Side-chain substitutions in a minibinder against an ArsR family regulator

The target was a DNA-binding transcriptional regulator of the ArsR family, from Micrococcales.

Target sequence: MTMQPDLRDQELEAPLDEAAAIAPAAALFHALSEPTRLLILQHLFSGEHRVRELTEHLGLAQSTVSAHLACLRDCGLVRSRAEGRASMFSLVDPDRLTALFAVTEGLLAATGSAVTLCTHLTQQNQTEQDRTEQDRTEQNRAEQDQTEQERSA

Starting binder sequence: NKLDISIEEFEEIMKKKLEELLKEFPEISEEDKEKYRKQFENVVKHQNKRLKLLGEEFIEKVYKINKKETEIFLSYVKSDLESIKKELNQ

Predicted structure:
């Protein structure tokens, strides 16, 4: 009997599964590497938006937002639907995207990075956050002082 | 730094701020205002899931992130309502 076991069946069982999985993940992370696209995704956690709403909220040109939305749609992160003449954009899977961003924020915190996923808003709002925390503290003290004044009178 | 406000108290305060903001625009229908209440519910759902996933180790950082996100959300709602009011007056 000259037939050998066909070793090629064993060699074919797994050769491309890991490579095939890596390519879509690489494309996903490429889509996520752009700060403007991260800002758009963060906006869409509140629900679907028209392109005009995104341009007004983010202060970006309509052509810029439309191009980023097309990229996000092609990567499967957002979907669109027509409503009259407008296109409405929403997250495909907001729960899984929340989980991805939360784990990413946890990883950044564990490595000692000061950066969050809201980097553009965080840098600007870090200054406003400090002012807001001061204002809140002053408001709480003013309310306490007012209460003490009324009781002392 | 001790905070006297729980996460639930914070959410109630921000919901109250949303409702006060919506009352400033009586010319806008309750149906149109409901869009922003649903948007707020989505923001809270996202924030609560973030809290559960990151857990106790990062609770102070999560609170700061959630607070900033909610304040930014309220600023966008105000901007939208002002734009709608301006369009209605034209």
């Amino acid at each position: 009997m000259t037939m050998q076991p066909d070793l090629r069946d064993q060699e074919l069982e797994a050769p491309l599964d890991e490579a095939a999985a890596i390519a879509p993940a690489a494309a996903l992370f490429h889509a996520l590497s752009e700060p403007t696209r991260l800002l758009i995704l963060q906006h869409l956690f509140s629900g679907e938006h028209r392109v005009r709403e995104l341009t007004e909220h983010l202060g970006l040109a309509q052509s810029t937002v439309s191009a980023h939305l097309a990229c996000l749609r092609d990567c499967g992160l957002v979907r669109s639907r027509a409503e009259g003449r407008a296109s409405m954009f929403s997250l495909v899977d907001p729960d899984r995207l929340t989980a991805l961003f939360a784990v990413t924020e946890g990883l950044l915190a564990a490595t000692g990075s000061a950066v969050t996923l809201c980097t553009h808003l965080t840098q600007q709002n870090q200054t406003e956050q400090d002012r807001t925390e001061q204002d809140r503290t002053e408001q709480n003290r003013a309310e306490q002082d007012q209460t003490e004044q009324e009781r002392s009178a | 730094n001790k905070l006297d406000i729980s996460i639930e108290e914070f959410e109630e305060i921000m919901k109250k701020k949303l409702e006060e903001l919506l009352k400033e625009f009586p010319e806008i229908s309750e149906e149109d205002k409901e869009k922003y209440r649903k948007q707020f519910e989505n923001v809270v759902k996202h924030q609560n899931k973030r809290l559960k996933l990151l857990g106790e180790e990062f609770i102070e950082k999560v609170y700061k992130i959630n607070k900033k996100e909610t304040e930014i959300f309220l600023s966008y709602v105000k901007s939208d309502l002002e734009s709608i009011k301006k369009e209605l007056n034209q």

All structures and binding outcomes described here were computed, and none was measured.

The first trial made the substitution Y76D in helix 3 of the binder, where Tyr76 had rested against target His43 and His57. The calculation strongly disfavored the change and could no longer place the binder reliably. Aspartate is short and charged, and probably could not replace the broad surface that an aromatic ring offers to histidines. The starting design remained the incumbent, the best design so far.

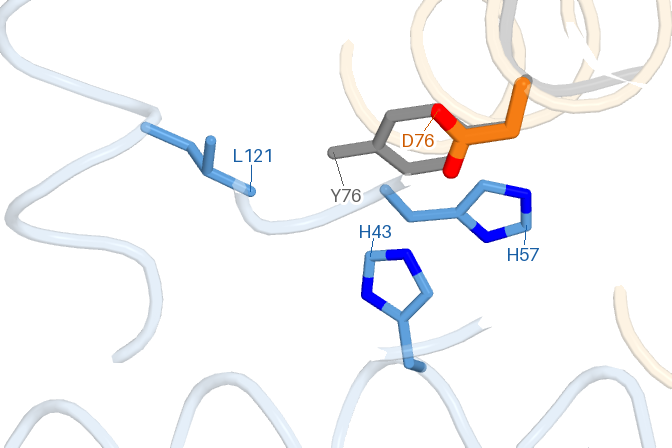
Y76D laid onto the earlier pose, with the old side chain gray, the new one orange, and target His43, His57 and Leu121 blue. In every panel, a dashed line is a polar contact in that particular model; the text goes by what most predictions agree on, which may be fewer bonds.

Trial 2 tested Y63V, also in helix 3, at a tyrosine with no steady target contact. Predicted affinity was much lower, and no dependable binding arrangement emerged. The interface contacts did not explain this. Tyr63 may have supported the binder's own fold, which the smaller, β-branched valine could have disturbed.

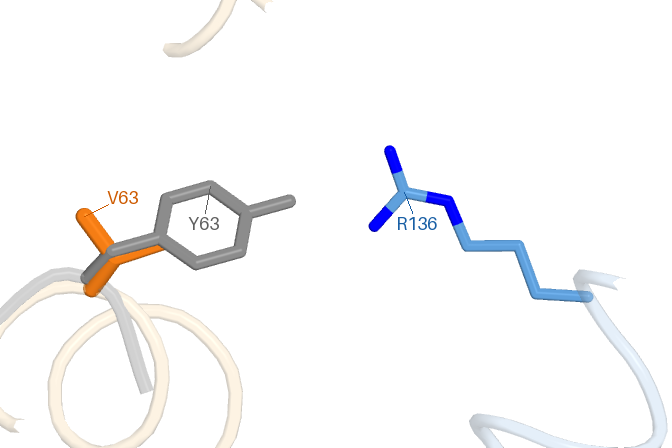
Y63V superimposed on the earlier pose, with target Arg136.

In trial 3, K35R replaced a helix 2 lysine that formed a salt bridge with target Glu53. The calculation favored the variant, which became the incumbent. The binder shifted on the target, and Arg35 kept the salt bridge while adding a hydrogen bond to the backbone of target Glu48. Arginine's guanidinium group can donate hydrogen bonds in several directions, an advantage that apparently outweighed the nearby positive charge of target Arg50.

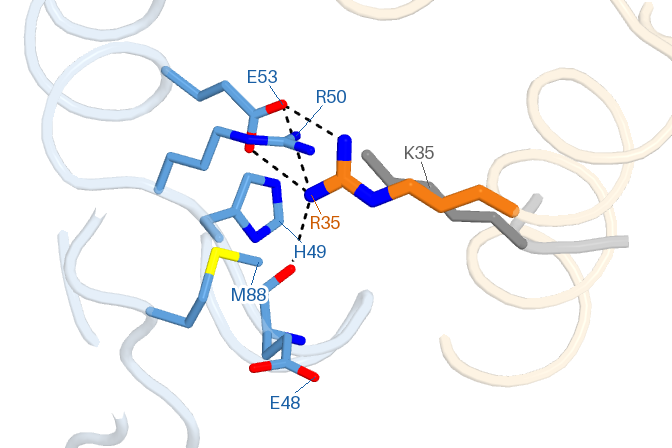
K35R among target Glu48, His49, Arg50, Glu53 and Met88.

Trial 4 introduced K67Y at a helix 3 position that had no persistent contact with the target. Predicted affinity was essentially unchanged, so Lys67 was retained. The tyrosine found no steady partner either, which suggested that a large side chain adds little unless it can reach the target.

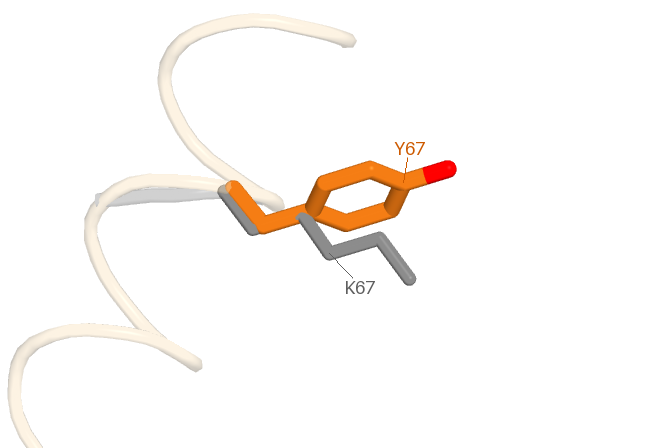
K67Y with the old binder laid onto the new pose and no target residue near enough to draw.

The substitution in trial 5 was K38V, at a helix 2 lysine that likewise lacked a steady target partner. It was heavily disfavored by the calculation, and the binder's placement became uncertain. No lost contact accounted for the result, although valine's low helix propensity or the removal of a charge might have contributed.

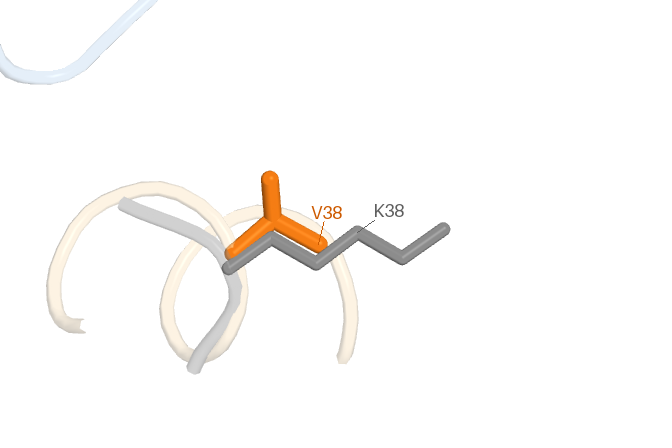
K38V, with no target residue close enough to be shown.

Trial 6 reversed a charge with R35E. Binder Arg35 had bonded to target Glu53 and the Glu48 backbone, close to target Arg50. Predicted affinity was far lower, with no well-defined complex. Glutamate cannot donate the hydrogen bonds that arginine does, and repulsion from Glu53 probably outweighed any attraction to the target's arginine. Arg35 stayed.

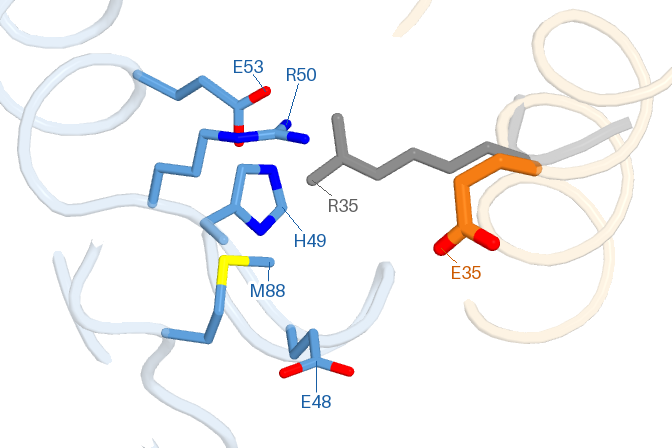
R35E laid onto the earlier pose, near target Glu48, Arg50 and Glu53.

Trial 7 made H46F in helix 2, where histidine lay against target Phe45 and Thr98 and hydrogen-bonded to the threonine. Predicted affinity was higher, and the incumbent now carried K35R/H46F. Phe46 gave up the hydrogen bond but extended the packing to target Phe101 and Ala102, a largely nonpolar patch that plausibly suited a hydrophobic ring better.

The binder also shifted. Its Lys49 traded packing against target Asp95 for hydrogen bonds to that residue's backbone and to Thr98. Its Leu53 left target Ala99 and reached Val103, while its Leu54 lost touch with target Ala102. Some of the predicted gain may have come from this rearrangement.

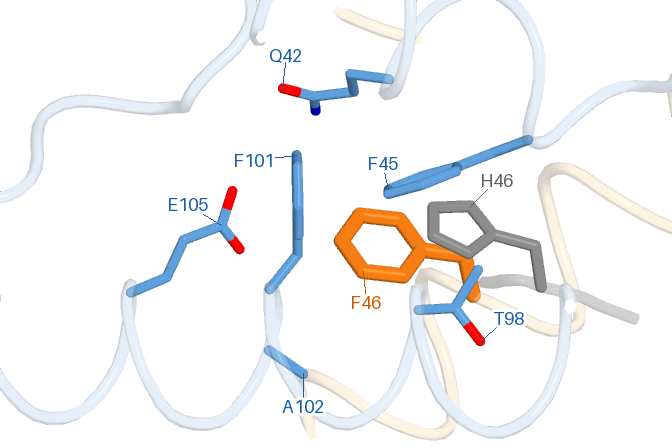
H46F beside target Phe45, Thr98, Phe101 and Ala102.

In trial 8, K49L replaced the binder lysine that had just gained those hydrogen bonds and that also leaned on target Thr98. The calculation disfavored it by a wide margin and gave no trustworthy complex. Leucine offers a hydrocarbon surface but lacks lysine's amino group, so the polar bonds were probably an important part of this position's contribution.

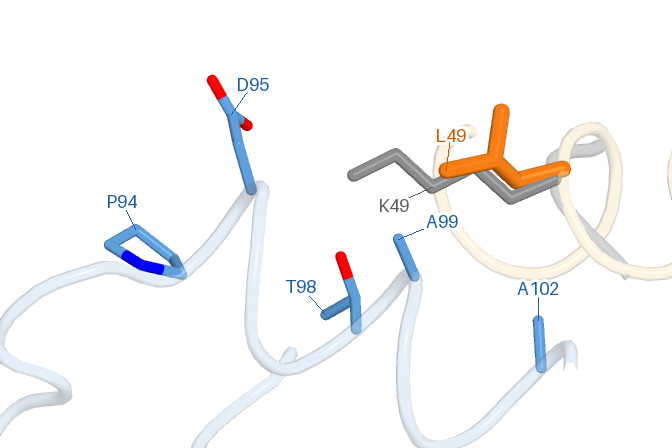
K49L superimposed on the earlier pose, with target Asp95, Thr98 and Ala99.

Trial 9 returned to binder position 38 with K38Q. In the current incumbent, Lys38 only grazed target Ser46. Predicted affinity was lower, and the lysine was kept. Glutamine brushed Ser46 just as lightly, so the contacts offered no explanation. Both glutamine and valine removed a positive charge, which may have mattered within the binder or over longer distances.

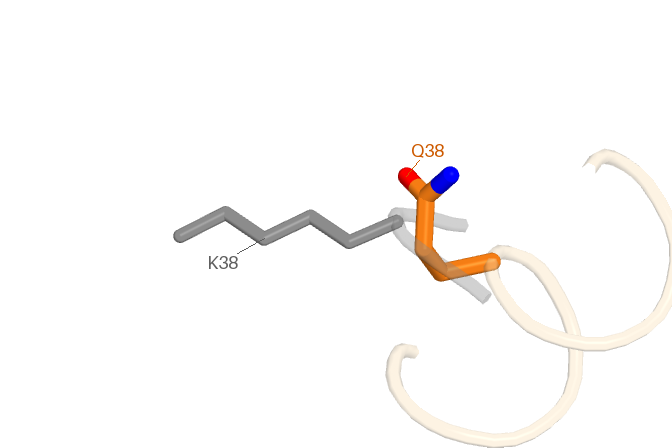
K38Q, with no target residue within drawing range.

Trial 10 combined R35Q/F58M/Y76I. Binder Arg35 had engaged target Glu48 and Glu53, the loop residue Phe58 had touched target Ala109, and Tyr76 had covered target His43 and His57. The combination was strongly disfavored by the calculation, leaving the binding geometry unresolved. Losing the salt bridge or either aromatic ring could have been costly, but the effects could not be separated.

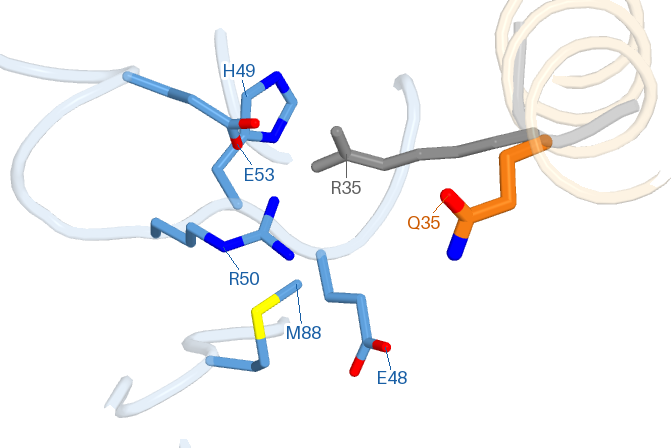
R35Q from the combined variant, laid onto the earlier pose near target Glu48, Arg50 and Glu53.

Trial 11 applied R50H to the binder's own Arg50, which formed a salt bridge from helix 2 to target Glu105. Predicted affinity fell sharply, and the model gave no reliable set of new contacts. Histidine is shorter than arginine and mostly uncharged at neutral pH, so it probably could not sustain the ion pair.

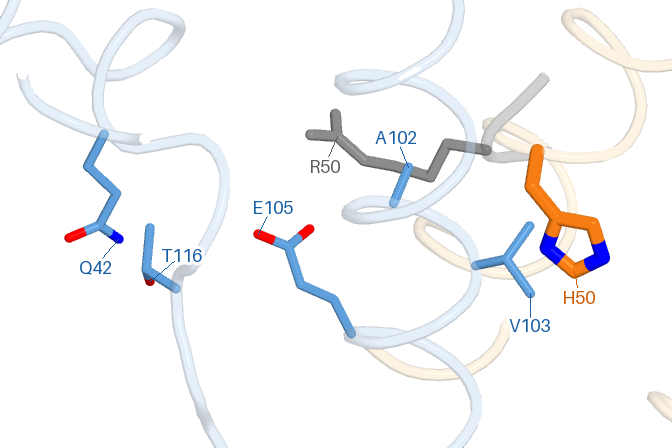
R50H with target Gln42, Ala102, Glu105 and Thr116.

In trial 12, E69L replaced a helix 3 glutamate that hydrogen-bonded to target Gln42. The variant had much lower predicted affinity and could not be positioned with confidence. A leucine side chain cannot form hydrogen bonds, and the result suggested that this site suited a polar residue.

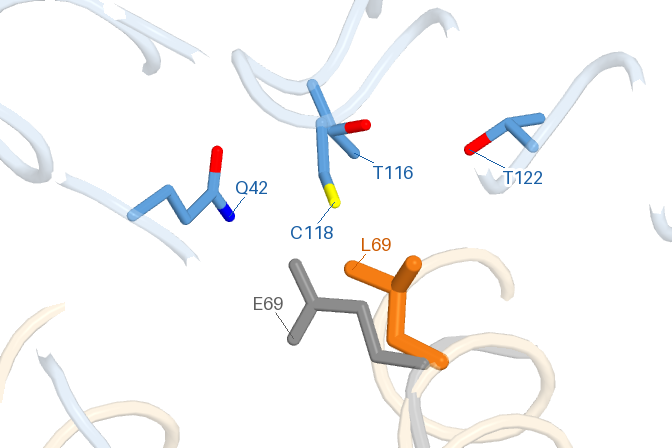
E69L superimposed on the earlier pose, with target Gln42, Thr116, Cys118 and Thr122.

Trial 13 tested R35K/Q39A/Y76R. Binder Arg35 had bonded to target Glu48 and Glu53, Gln39 had rested on target Ser46, and Tyr76 had lain against target His43 and His57. The calculation heavily disfavored the set and settled on no clear binding mode. Lys35 had been compatible with a defined interface in the starting design, which cast more suspicion on the other substitutions without isolating either.

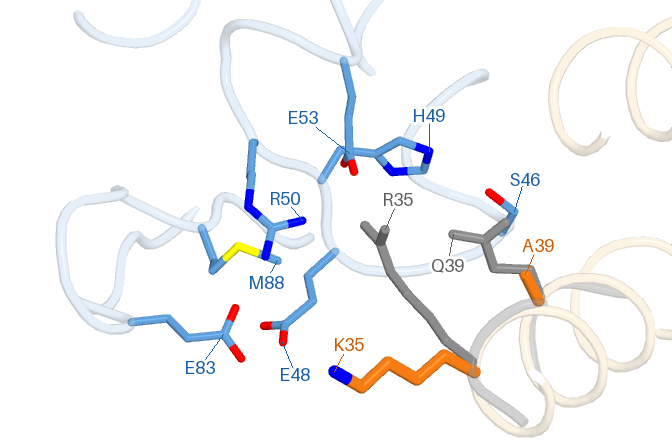
R35K and Q39A laid onto the earlier pose, near target Ser46, Glu48, Arg50 and Glu53.

Trial 14 introduced F58Y/I65V/K68A. Binder Phe58 had contacted target Ala109, while Ile65 and Lys68 in helix 3 had touched target Thr116 and Thr122, respectively. The calculation favored this variant, and all three substitutions passed into the incumbent.

Tyr58 still lay against Ala109 and added a hydrogen bond to its backbone. Val65 kept Thr116 and also reached target Leu121, and Ala68 met target His120 in place of Thr122. Farther along the helix, binder Tyr76 gained a hydrogen bond to the backbone of target His57. The added hydroxyl may have secured the loop, and the smaller side chains may have let helix 3 fit more closely, but no single substitution could be credited.

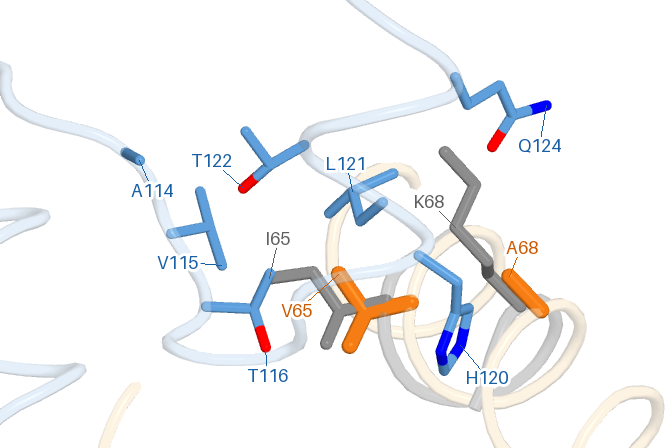
I65V and K68A with target Thr116, His120, Leu121 and Thr122.

In trial 15, F46Q replaced the binder ring that sat among target Phe45, Thr98, Phe101 and Ala102. Predicted affinity was far lower, and no convincing complex remained. A flexible, polar amide was probably a poor match for this patch. Together with the earlier comparison against histidine, the result pointed to a preference for a nonpolar ring.

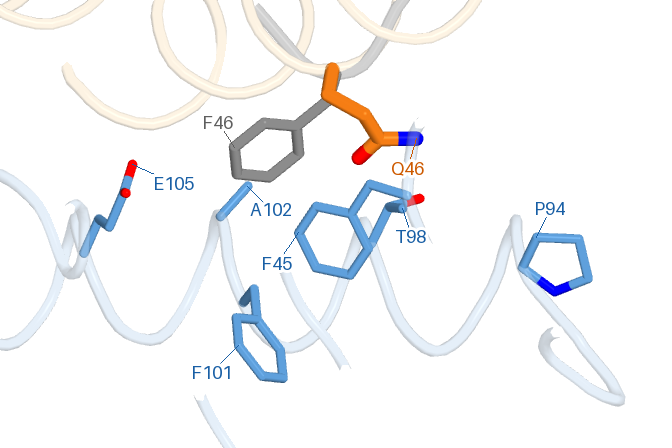
F46Q superimposed on the earlier pose, with target Phe45, Thr98, Phe101 and Ala102.

Trial 16 made E69R at a binder glutamate that now rested against target Cys118. The substitution was disfavored by the calculation, and Glu69 stayed. Arg69 did touch target Gln42 and form a salt bridge with target Glu105, while binder Val43 gained contact with target Ser46. However, binder Phe46 left target Phe101 and Ala102 for Pro94, and the salt bridge to target Asp95 passed from binder Lys45 to Lys49. The new ion pair apparently did not repay the disturbed aromatic packing. Since leucine had also fared poorly here, the preference seemed to be for glutamate rather than for any polar side chain.

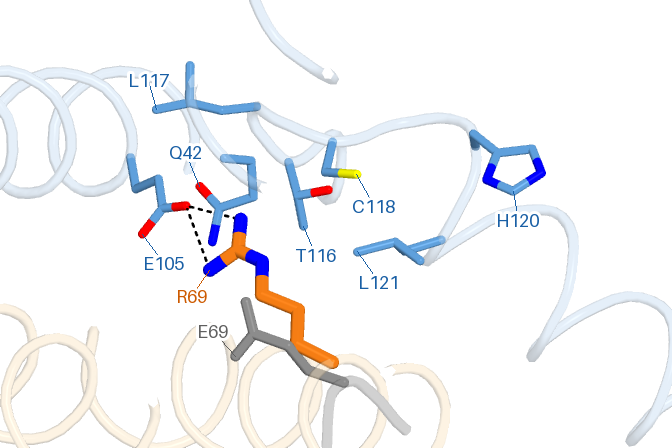
E69R among target Gln42, Glu105, Thr116 and Cys118.

Trial 17 combined N42L/K49I/D80L. Binder Asn42 had touched target Ser46 and hydrogen-bonded to its backbone, and Lys49 had bonded to target Asp95 and Thr98. Binder Asp80 had hydrogen-bonded to target His57 while lying near the like charge of target Glu53. Predicted affinity was much lower, with no secure placement of the binder, and the incumbent stood. Any relief of charge repulsion was probably outweighed by lost hydrogen bonds. The earlier K49L result made position 49 a plausible contributor, although its share was unknown.

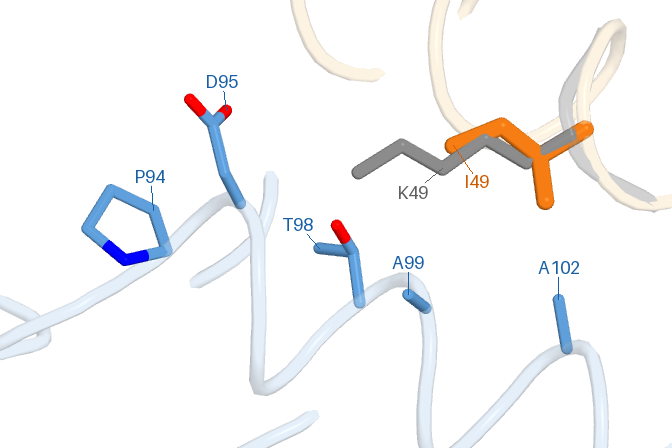
K49I from the combined variant, laid onto the earlier pose near target Asp95, Thr98 and Ala99.

The best design overall came from trial 14 and carried K35R/H46F/F58Y/I65V/K68A. Its predicted affinity was much higher than that of the starting design, and its interface was modelled with confidence.

Final binder sequence: NKLDISIEEFEEIMKKKLEELLKEFPEISEEDKERYRKQFENVVKFQNKRLKLLGEEYIEKVYKVNKAETEIFLSYVKSDLESIKKELNQ

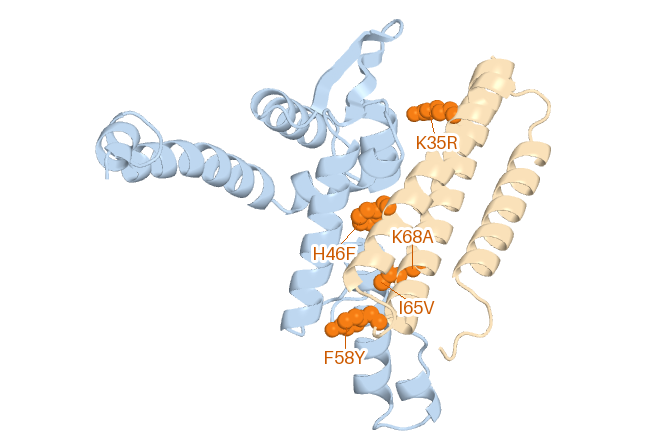
The whole final complex, with the target pale blue, the binder pale orange, and side chains that differ from the start as orange spheres.

Against this target, the predictions favored aromatic packing flanked by specific polar contacts. On binder helix 2, they preferred phenylalanine at position 46, set against target Phe45, Thr98, Phe101 and Ala102. They also favored long, positively charged side chains along that helix: Arg35 for target Glu53 and the Glu48 backbone, Lys49 for target Thr98 and the Asp95 backbone, and Arg50 for target Glu105. On helix 3, they favored Tyr76 against target His43 and His57, and glutamate at position 69. Tyrosine at loop position 58 and the smaller Val65 and Ala68 were favored as a group, facing target Ala109, Thr116, His120 and Leu121.

The changes to avoid, by the same predictions, were exchanging the rings at binder positions 46 and 76 for smaller polar groups, reversing the charge at 35 or 69, shortening Arg50 to histidine, and putting aliphatic residues at 49 or 69. The calculation also favored keeping binder Lys38 and Tyr63, so having little contact with the target did not make a residue safe to replace.